# Interface mutations in a nanobody against a DUF1566 protein

The starting design was a nanobody modelled against a DUF1566 domain-containing protein from Betaproteobacteria.

Target: MSTRAQWESENLKSGEIYAGLILGKNGPDHHLILLPGEAENLTFAQANEWAKEAGGELPSRREQSLLFANCKDQFQPRWYWSSEQHAANGSCAWMQDFDDGDQNNSHKGGEFRARAVRRVTI

Starting design: QWQLVESGGGLVQAGGSLRLSCTASGFTGILYFMGWYRQTAGNEREWVAFIDKHGSPKYADSVKGRFTISRDNAKNTVYLQMNSLKPEDTAVYYCAANGRGMDFESWGQGTPVTVSS

Modelled complex:
């Protein structure tokens, strides 16, 4: 059994997918775990609430980049909300298009897809 | 070098229709979203509708079923067909766009719409 397979058997719940390691910039590293299920047609606020109800959070943009690299087949080729608000324009939040991996922002009242992640700190 | 140019605003009676247009004149990049905000005096701008590069429209609840957004990617132009207009729709309508290389949404100068009862 590979080291990754052993870690997955010890750490993943049913339906979860290991997405890889996020290196911390000003904090600890963490393992990123993609939770089962998705929702569509959610505003930014609804997407955050949905992710919490699913047992996780929306991914950060860095986490979305990792999900694109390792878990693209688990997403529709559409925009998915990230957790990140736009720093200079509070009416907008960031998201990623899983068709090509582009990231941009849109109005929080727009309705887009969501998937949830959880983190295991190292 | 480039700008968003709105047109199509005007005065219309309640129940009527208007079609707004906006062109990203001189833009050569990739536009991820184009759409519209509106603003009345003394209030913050209200989001109305956006359409993404895939042609997927999104609408504010206040306009769903009455407004239709579309885009012509070859012309970098977005359209807002506004039907069943109400006096509450009276506002200055601003075109907005976001794309590759833009840090913030870019905005037009606005086109006034007045809906009389």
């Amino acid at each position: 059994m590979s080291t990754r397979a052993q870690w997955e058997s010890e750490n993943l719940k049913s339906g979860e997918i290991y997405a890889g390691l996020i290196l911390g910039k000003n904090g600890p590293d963490h393992h990123l775990i993609l939770l089962p299920g998705e929702a569509e047609n959610l505003t930014f606020a609804q997407a955050n609430e949905w992710a919490k109800e699913a047992g996780g959070e929306l991914p950060s943009r860095r986490e979305q980049s990792l999900l694109f690299a390792n878990c693209k087949d688990q997403f529709q080729p559409r925009w998915y909300w990230s957790s990140e608000q736009h720093a200079a324009n509070g009416s907008c939040a960031w998201m990623q298009d899983f068709d090509d991996g582009d990231q941009n922002n849109s109005h929080k009242g727009g309705e887009f897809r969501a998937r949830a992640v959880r983190r295991v700190t190292i | 070098q480039w700008q968003l140019v709105e047109s199509g605003g005007g005065l219309v009676q309640a129940g009527g229709s208007l079609r707004l247009s906006c062109t990203a004149s001189g833009f050569t990049g990739i536009l991820y979203f184009m759409g519209w905000y509106r603003q009345t005096a003394g209030n913050e701008r209200e989001w109305v509708a956006f359409i993404d590069k895939h042609g997927s429209p999104k609408y504010a609840d206040s306009v769903k079923g009455r407004f239709t957004i579309s885009r012509d990617n070859a012309k970098n132009t977005v359209y807002l067909q506004m039907n069943s207009l109400k006096p509450e729709d009276t506002a200055v309508y601003y075109c907005a766009a976001n794309g590759r290389g833009m840090d913030f949404e870019s905005w037009g100068q606005g086109t006034p719409v007045t809906v009389s009862s």

Residues were numbered sequentially along each chain, without an antibody scheme. The binder's CDR1 covered target strands around Trp79, CDR2 met an acidic patch around target Asp97, and CDR3 lay along target Asn104 and Asn105. Framework residues rested on target His107. All structures and binding effects described here were predicted by computation, and none was measured. Each mutant was made from, and compared with, the parent sequence, meaning the best binder so far.

## 1. Phe33Arg/Lys58Arg

Phe33 in CDR1 lay against target Trp79, Met95, Ser106 and Phe112. Lys58 in CDR2 touched target Glu111 and Phe112, hydrogen-bonding to the Glu111 backbone. Compared with the parent sequence, the mutations produced looser predicted binding. No reliable pose emerged, but arginine may have suited the largely nonpolar surroundings of position 33 poorly.

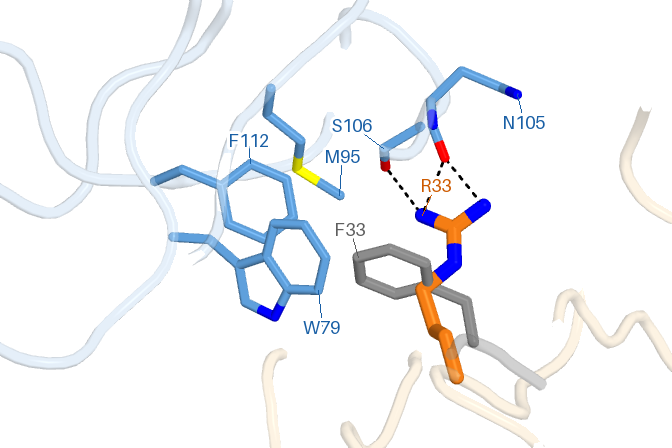
Phe33Arg near target Trp79, Met95 and Phe112, with the old side chain gray, the new one orange and target residues blue. Throughout, dashed lines are the polar contacts of just the one model drawn; the discussion ignores those that don't recur across predictions.

## 2. Tyr32Arg/Asn98Tyr

Tyr32 in CDR1 contacted target Trp79 and Asn104 and hydrogen-bonded to Asp102, while Asn98 in CDR3 hydrogen-bonded to target Asn104 and Asn105. What the pair did was reduce predicted binding. The mutant could not be placed confidently, and disruption of either aromatic packing or hydrogen bonding was plausible.

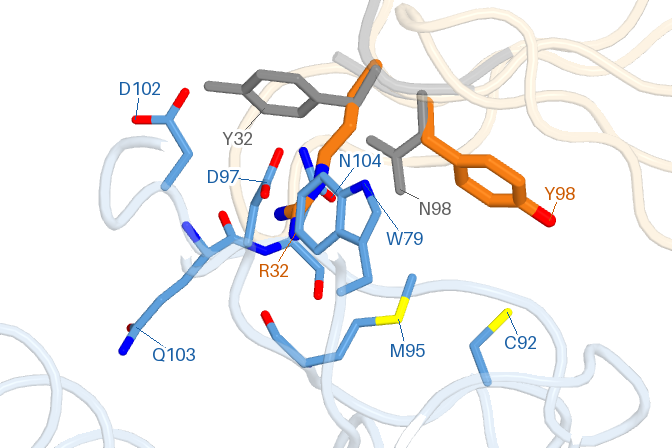
Tyr32Arg/Asn98Tyr, overlaid on the parent pose, near target Trp79, Asp102 and Asn104.

## 3. Phe50Trp/Arg100Thr

Phe50 in CDR2 grazed target Ser106 and His107, and Arg100 in CDR3 formed a salt bridge with target Asp102. Against the target, these mutations made for a worse predicted binder. Its pose was uncertain. Threonine could not supply a salt bridge, though the bulkier tryptophan may also have contributed.

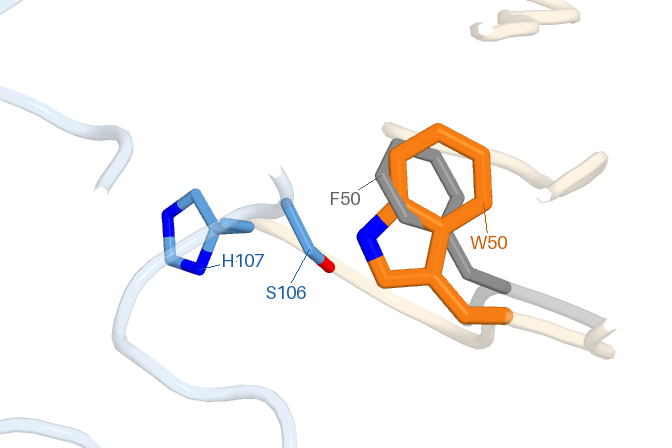
Phe50Trp beside target Ser106 and His107.

## 4. Phe33Leu

This mutation replaced only the ring lying against target Trp79, Met95, Ser106 and Phe112. The modelled interaction suffered, and no dependable pose remained. Because leucine is also hydrophobic, the result suggested that this patch needed the broad, flat surface of phenylalanine.

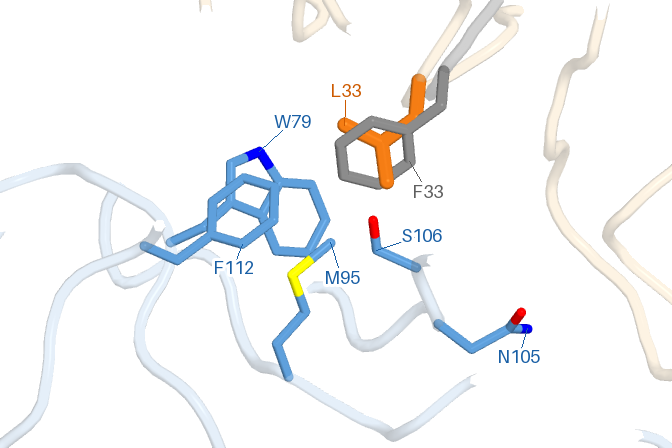
Phe33Leu among target Trp79, Met95, Ser106 and Phe112.

## 5. Phe33Leu/Asp52Trp

Phe33Leu was combined with a mutation of CDR2 Asp52, which also rested on target Trp79. The mutant's predicted grip was looser than the parent's. Its contacts were unresolved, but a large ring at position 52 apparently did not compensate for the one removed at 33.

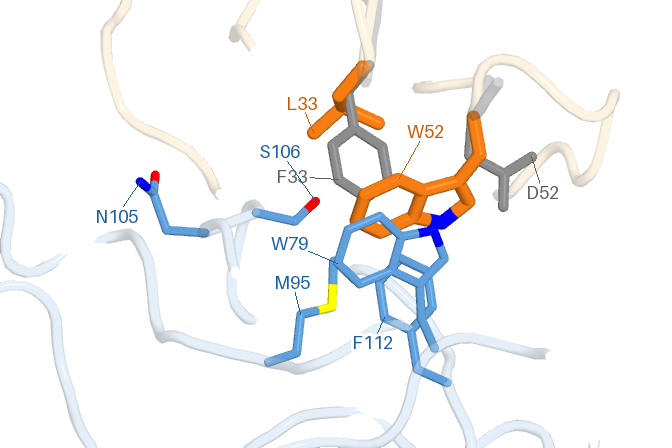
Phe33Leu/Asp52Trp, overlaid on the parent pose, near target Trp79, Met95 and Phe112.

## 6. Phe104Asp

Phe104 in CDR3 leaned on His86 and Ala88 in a target loop. Relative to the parent sequence, aspartate produced looser computed binding. No convincing pose was found, although a short, charged side chain may have been unable to reach that loop.

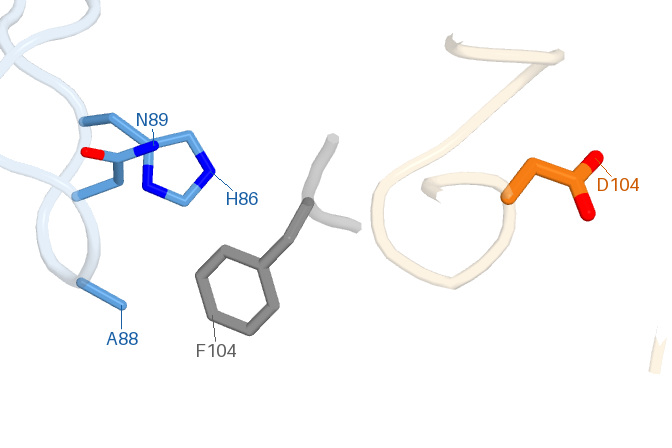
Phe104Asp, overlaid on the parent pose, near target His86, Ala88 and Asn89.

## 7. Phe33Tyr/Asp52Gly

Phe33 and Asp52 both adjoined target Trp79. The effect of mutating them was to reduce predicted binding. With the pose unsettled, the cost could have come from tyrosine's added hydroxyl, the missing side chain at 52, or both.

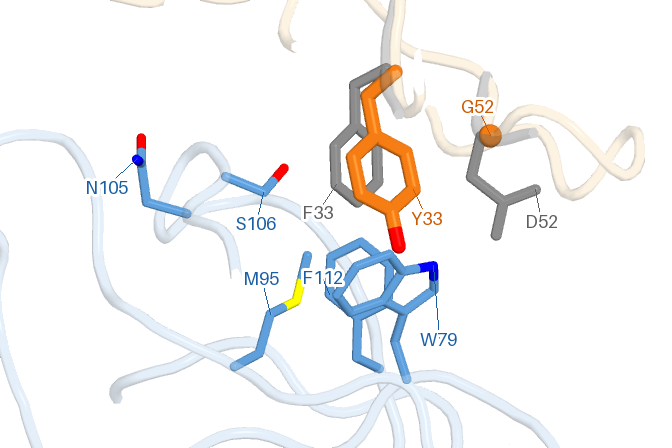
Phe33Tyr/Asp52Gly, overlaid on the parent pose, near target Trp79, Met95 and Phe112.

## 8. Phe33Ala/His54Arg

Phe33 covered the target's Trp79 patch, while CDR2 His54 touched target Asp99 and hydrogen-bonded to Asp97. The mutations made for a worse binder in the prediction, with no reliable placement. Any attraction between arginine and the aspartates may have been outweighed by losing the phenylalanine ring.

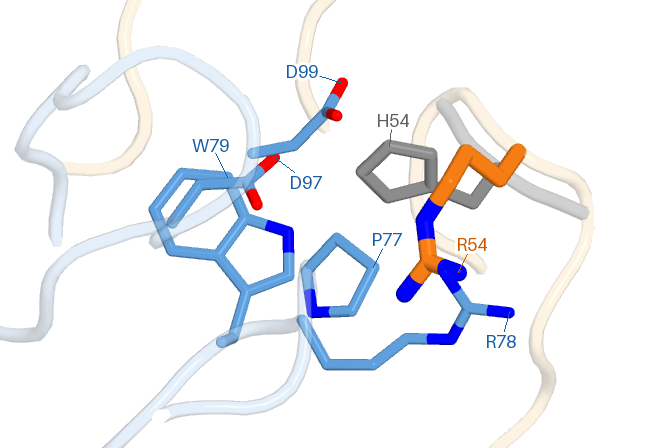
His54Arg, overlaid on the parent pose, near target Arg78, Asp97 and Asp99.

## 9. Phe33Glu/Asp52Asn

These mutations beside target Trp79 moved a negative charge from binder position 52 to 33. The computed interaction suffered. Contacts could not be assigned, but a carboxylate was probably a poor substitute for a ring against target Met95 and Phe112.

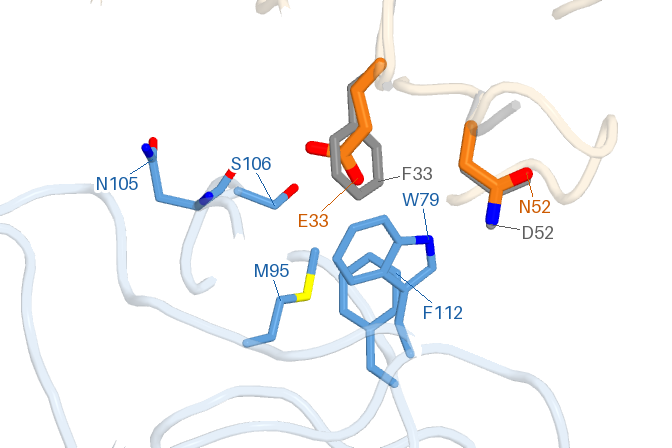
Phe33Glu/Asp52Asn, overlaid on the parent pose, near target Trp79, Met95 and Phe112.

## 10. Phe50Val/Gly99Tyr

Phe50 lightly brushed target Ser106 and His107, and the backbone of CDR3 Gly99 hydrogen-bonded to target Asn104. The mutant's modelled grip was looser than before. Its pose was indeterminate. Tyrosine may have distorted CDR3, though valine's effect could not be separated.

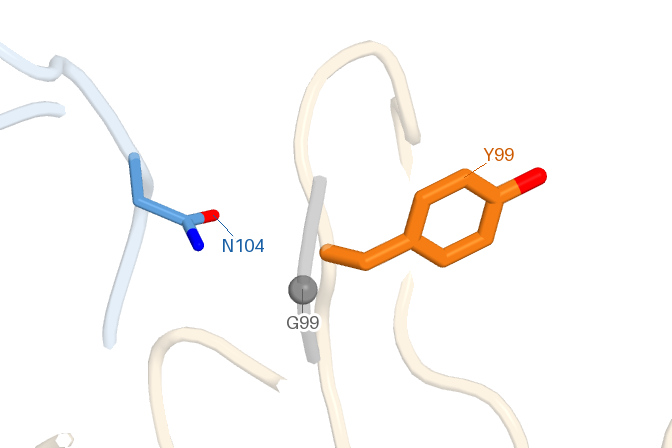
Gly99Tyr beside target Asn104.

## 11. Lys58Ser

Lys58 lay along target Glu111 and Phe112, bonding to the Glu111 backbone. Compared with the parent sequence, serine produced far tighter predicted binding, and this mutant became the new parent. Ser58 only skimmed target Gly110, Glu111 and Phe112, so its contacts did not explain the gain. A smaller residue may have let the binder settle more easily against this loop.

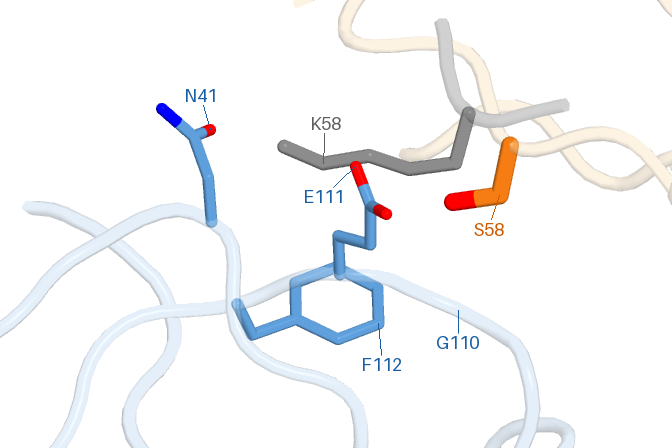
Lys58Ser near target Gly110, Glu111 and Phe112.

## 12. Asp52Tyr/Asp103Leu

In the new parent, Asp52 rested on target Trp79, and CDR3 Asp103 made glancing contact with target His86, Trp94, Asn104 and Asn105. What these mutations did was sharply reduce predicted binding. No trustworthy pose remained to distinguish possible crowding at 52 from lost polarity at 103.

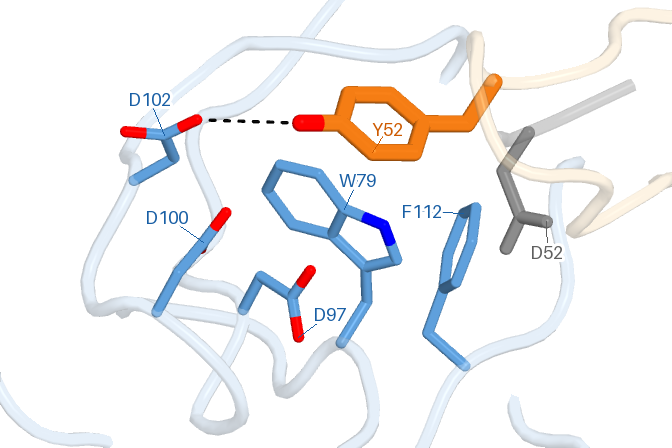
Asp52Tyr near target Trp79, Asp97 and Phe112.

## 13. Asp103Pro

Asp103 was mutated alone at its marginal contact with target His86, Trp94, Asn104 and Asn105. Proline made for a far worse predicted binder. It held no stable target contact, and binder Asn98 and Gly99 lost their hydrogen bonds to target Asn104, suggesting that its constrained backbone had reshaped CDR3.

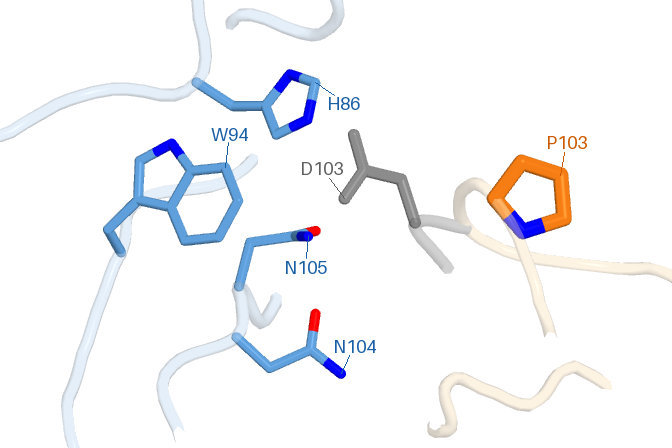
Asp103Pro near target His86, Trp94, Asn104 and Asn105.

## 14. Lys53Tyr/His54Asn

In CDR2, Lys53 formed salt bridges with target Asp97 and Asp100, while His54 touched target Arg78 and Asp99 and hydrogen-bonded to Asp97. The modelled interaction suffered greatly. Neither replacement engaged the target consistently, although framework Tyr37 gained contact with target His107. Disengagement from the acidic patch was the likely cause.

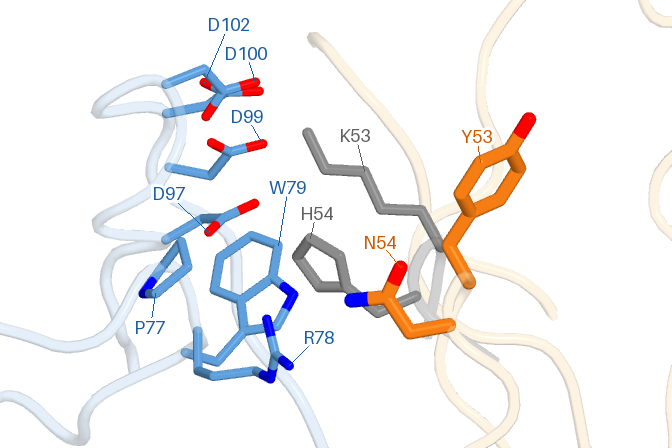
Lys53Tyr/His54Asn near target Arg78, Asp97, Asp99 and Asp100.

## 15. Asn98Gln

Asn98 lay against target Asn104, hydrogen-bonding to it and to the Asn105 backbone. The mutant's predicted grip was about as tight as before, and the parent was retained. Gln98 still touched target Asn104 and bonded to Asn105, so the longer amide seemed an adequate substitute.

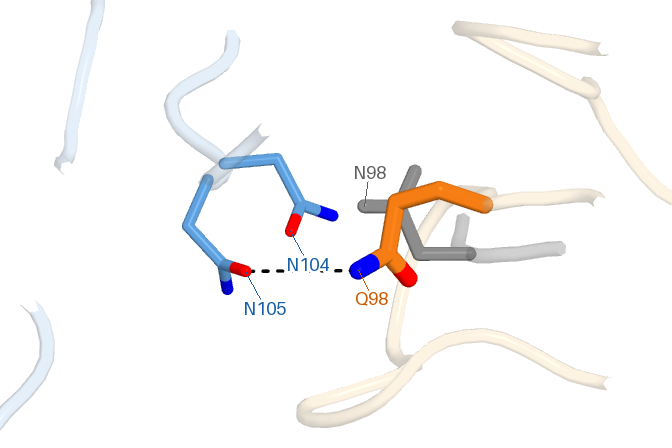
Asn98Gln beside target Asn104 and Asn105.

## 16. Asn98Leu

Leucine replaced the amide that bonded to target Asn104 and Asn105. Relative to the parent sequence, it produced looser modelled binding. Leu98 touched target Asn104 without hydrogen bonding, and binder Gly99 lost its bond to that residue. Alongside the glutamine result, this implied that polarity mattered more than exact length.

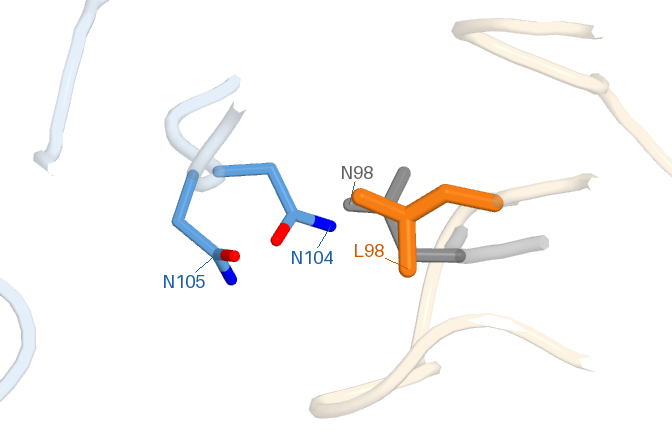
Asn98Leu beside target Asn104 and Asn105.

## 17. Gly99Tyr

Gly99, whose backbone bonded to target Asn104, was now mutated alone. The effect was to reduce predicted binding greatly. Tyr99 made no lasting target contact, perhaps because close approach to the strand required glycine's small size or backbone freedom.

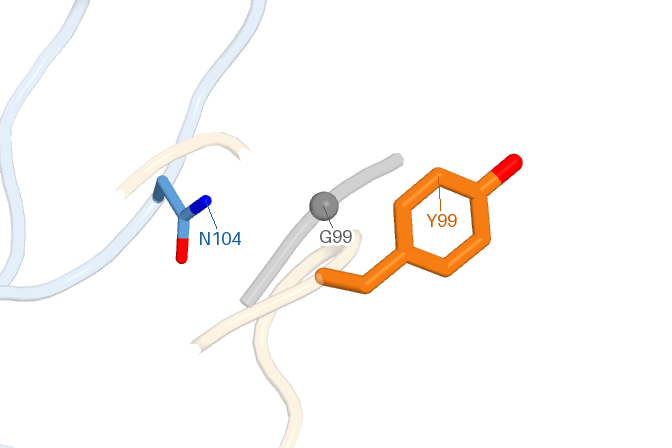
Gly99Tyr near target Asn104.

## 18. Ser56Asp/Phe104Glu

Neither CDR2 Ser56 nor CDR3 Phe104 contacted the target persistently in the current parent. The mutations made for a better predicted binder and were kept. Asp56 formed a salt bridge with target Arg78, and Glu104 rested on target His86. Binder Phe33 also gained contact with target Asn104, and binder Asn98 a hydrogen bond to target Asn105. Charge pairing may have helped, and glutamate may have reached further than aspartate had at 104, but neither mutation was tested alone.

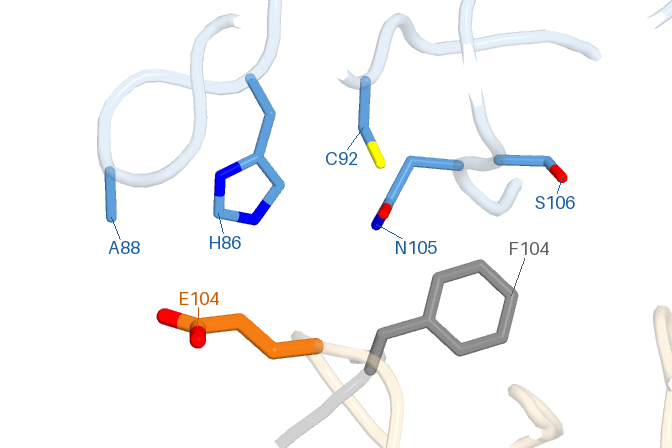
Phe104Glu near target His86, Ala88 and Asn105.

## What the predictions favored

The best design, Ser56Asp/Lys58Ser/Phe104Glu, had a confidently modelled interface and far stronger predicted binding than the start.

Final design: QWQLVESGGGLVQAGGSLRLSCTASGFTGILYFMGWYRQTAGNEREWVAFIDKHGDPSYADSVKGRFTISRDNAKNTVYLQMNSLKPEDTAVYYCAANGRGMDEESWGQGTPVTVSS

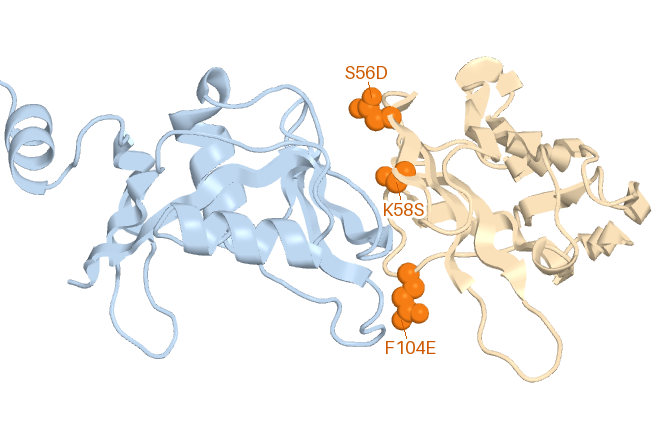
The final complex, with the target pale blue, the binder pale orange and side chains differing from the start as orange spheres.

The predictions favored phenylalanine at binder position 33, against target Trp79, Met95 and Phe112. Every mutant that replaced it fared worse, although only leucine was tested alone. Along target Asn104 and Asn105, they favored an amide at binder position 98 and glycine at 99. Paired mutations gave less direct support for keeping binder Tyr32 and Asp52 on target Trp79, and binder Lys53, His54 and Arg100 facing the target's aspartates.

Elsewhere, the predictions favored a small serine at binder position 58 and, jointly, acidic residues at 56 and 104 opposite target Arg78 and His86. They disfavored leucine at binder position 98, bulky tyrosine at 99, proline at 103 and the shorter acid, aspartate, at 104.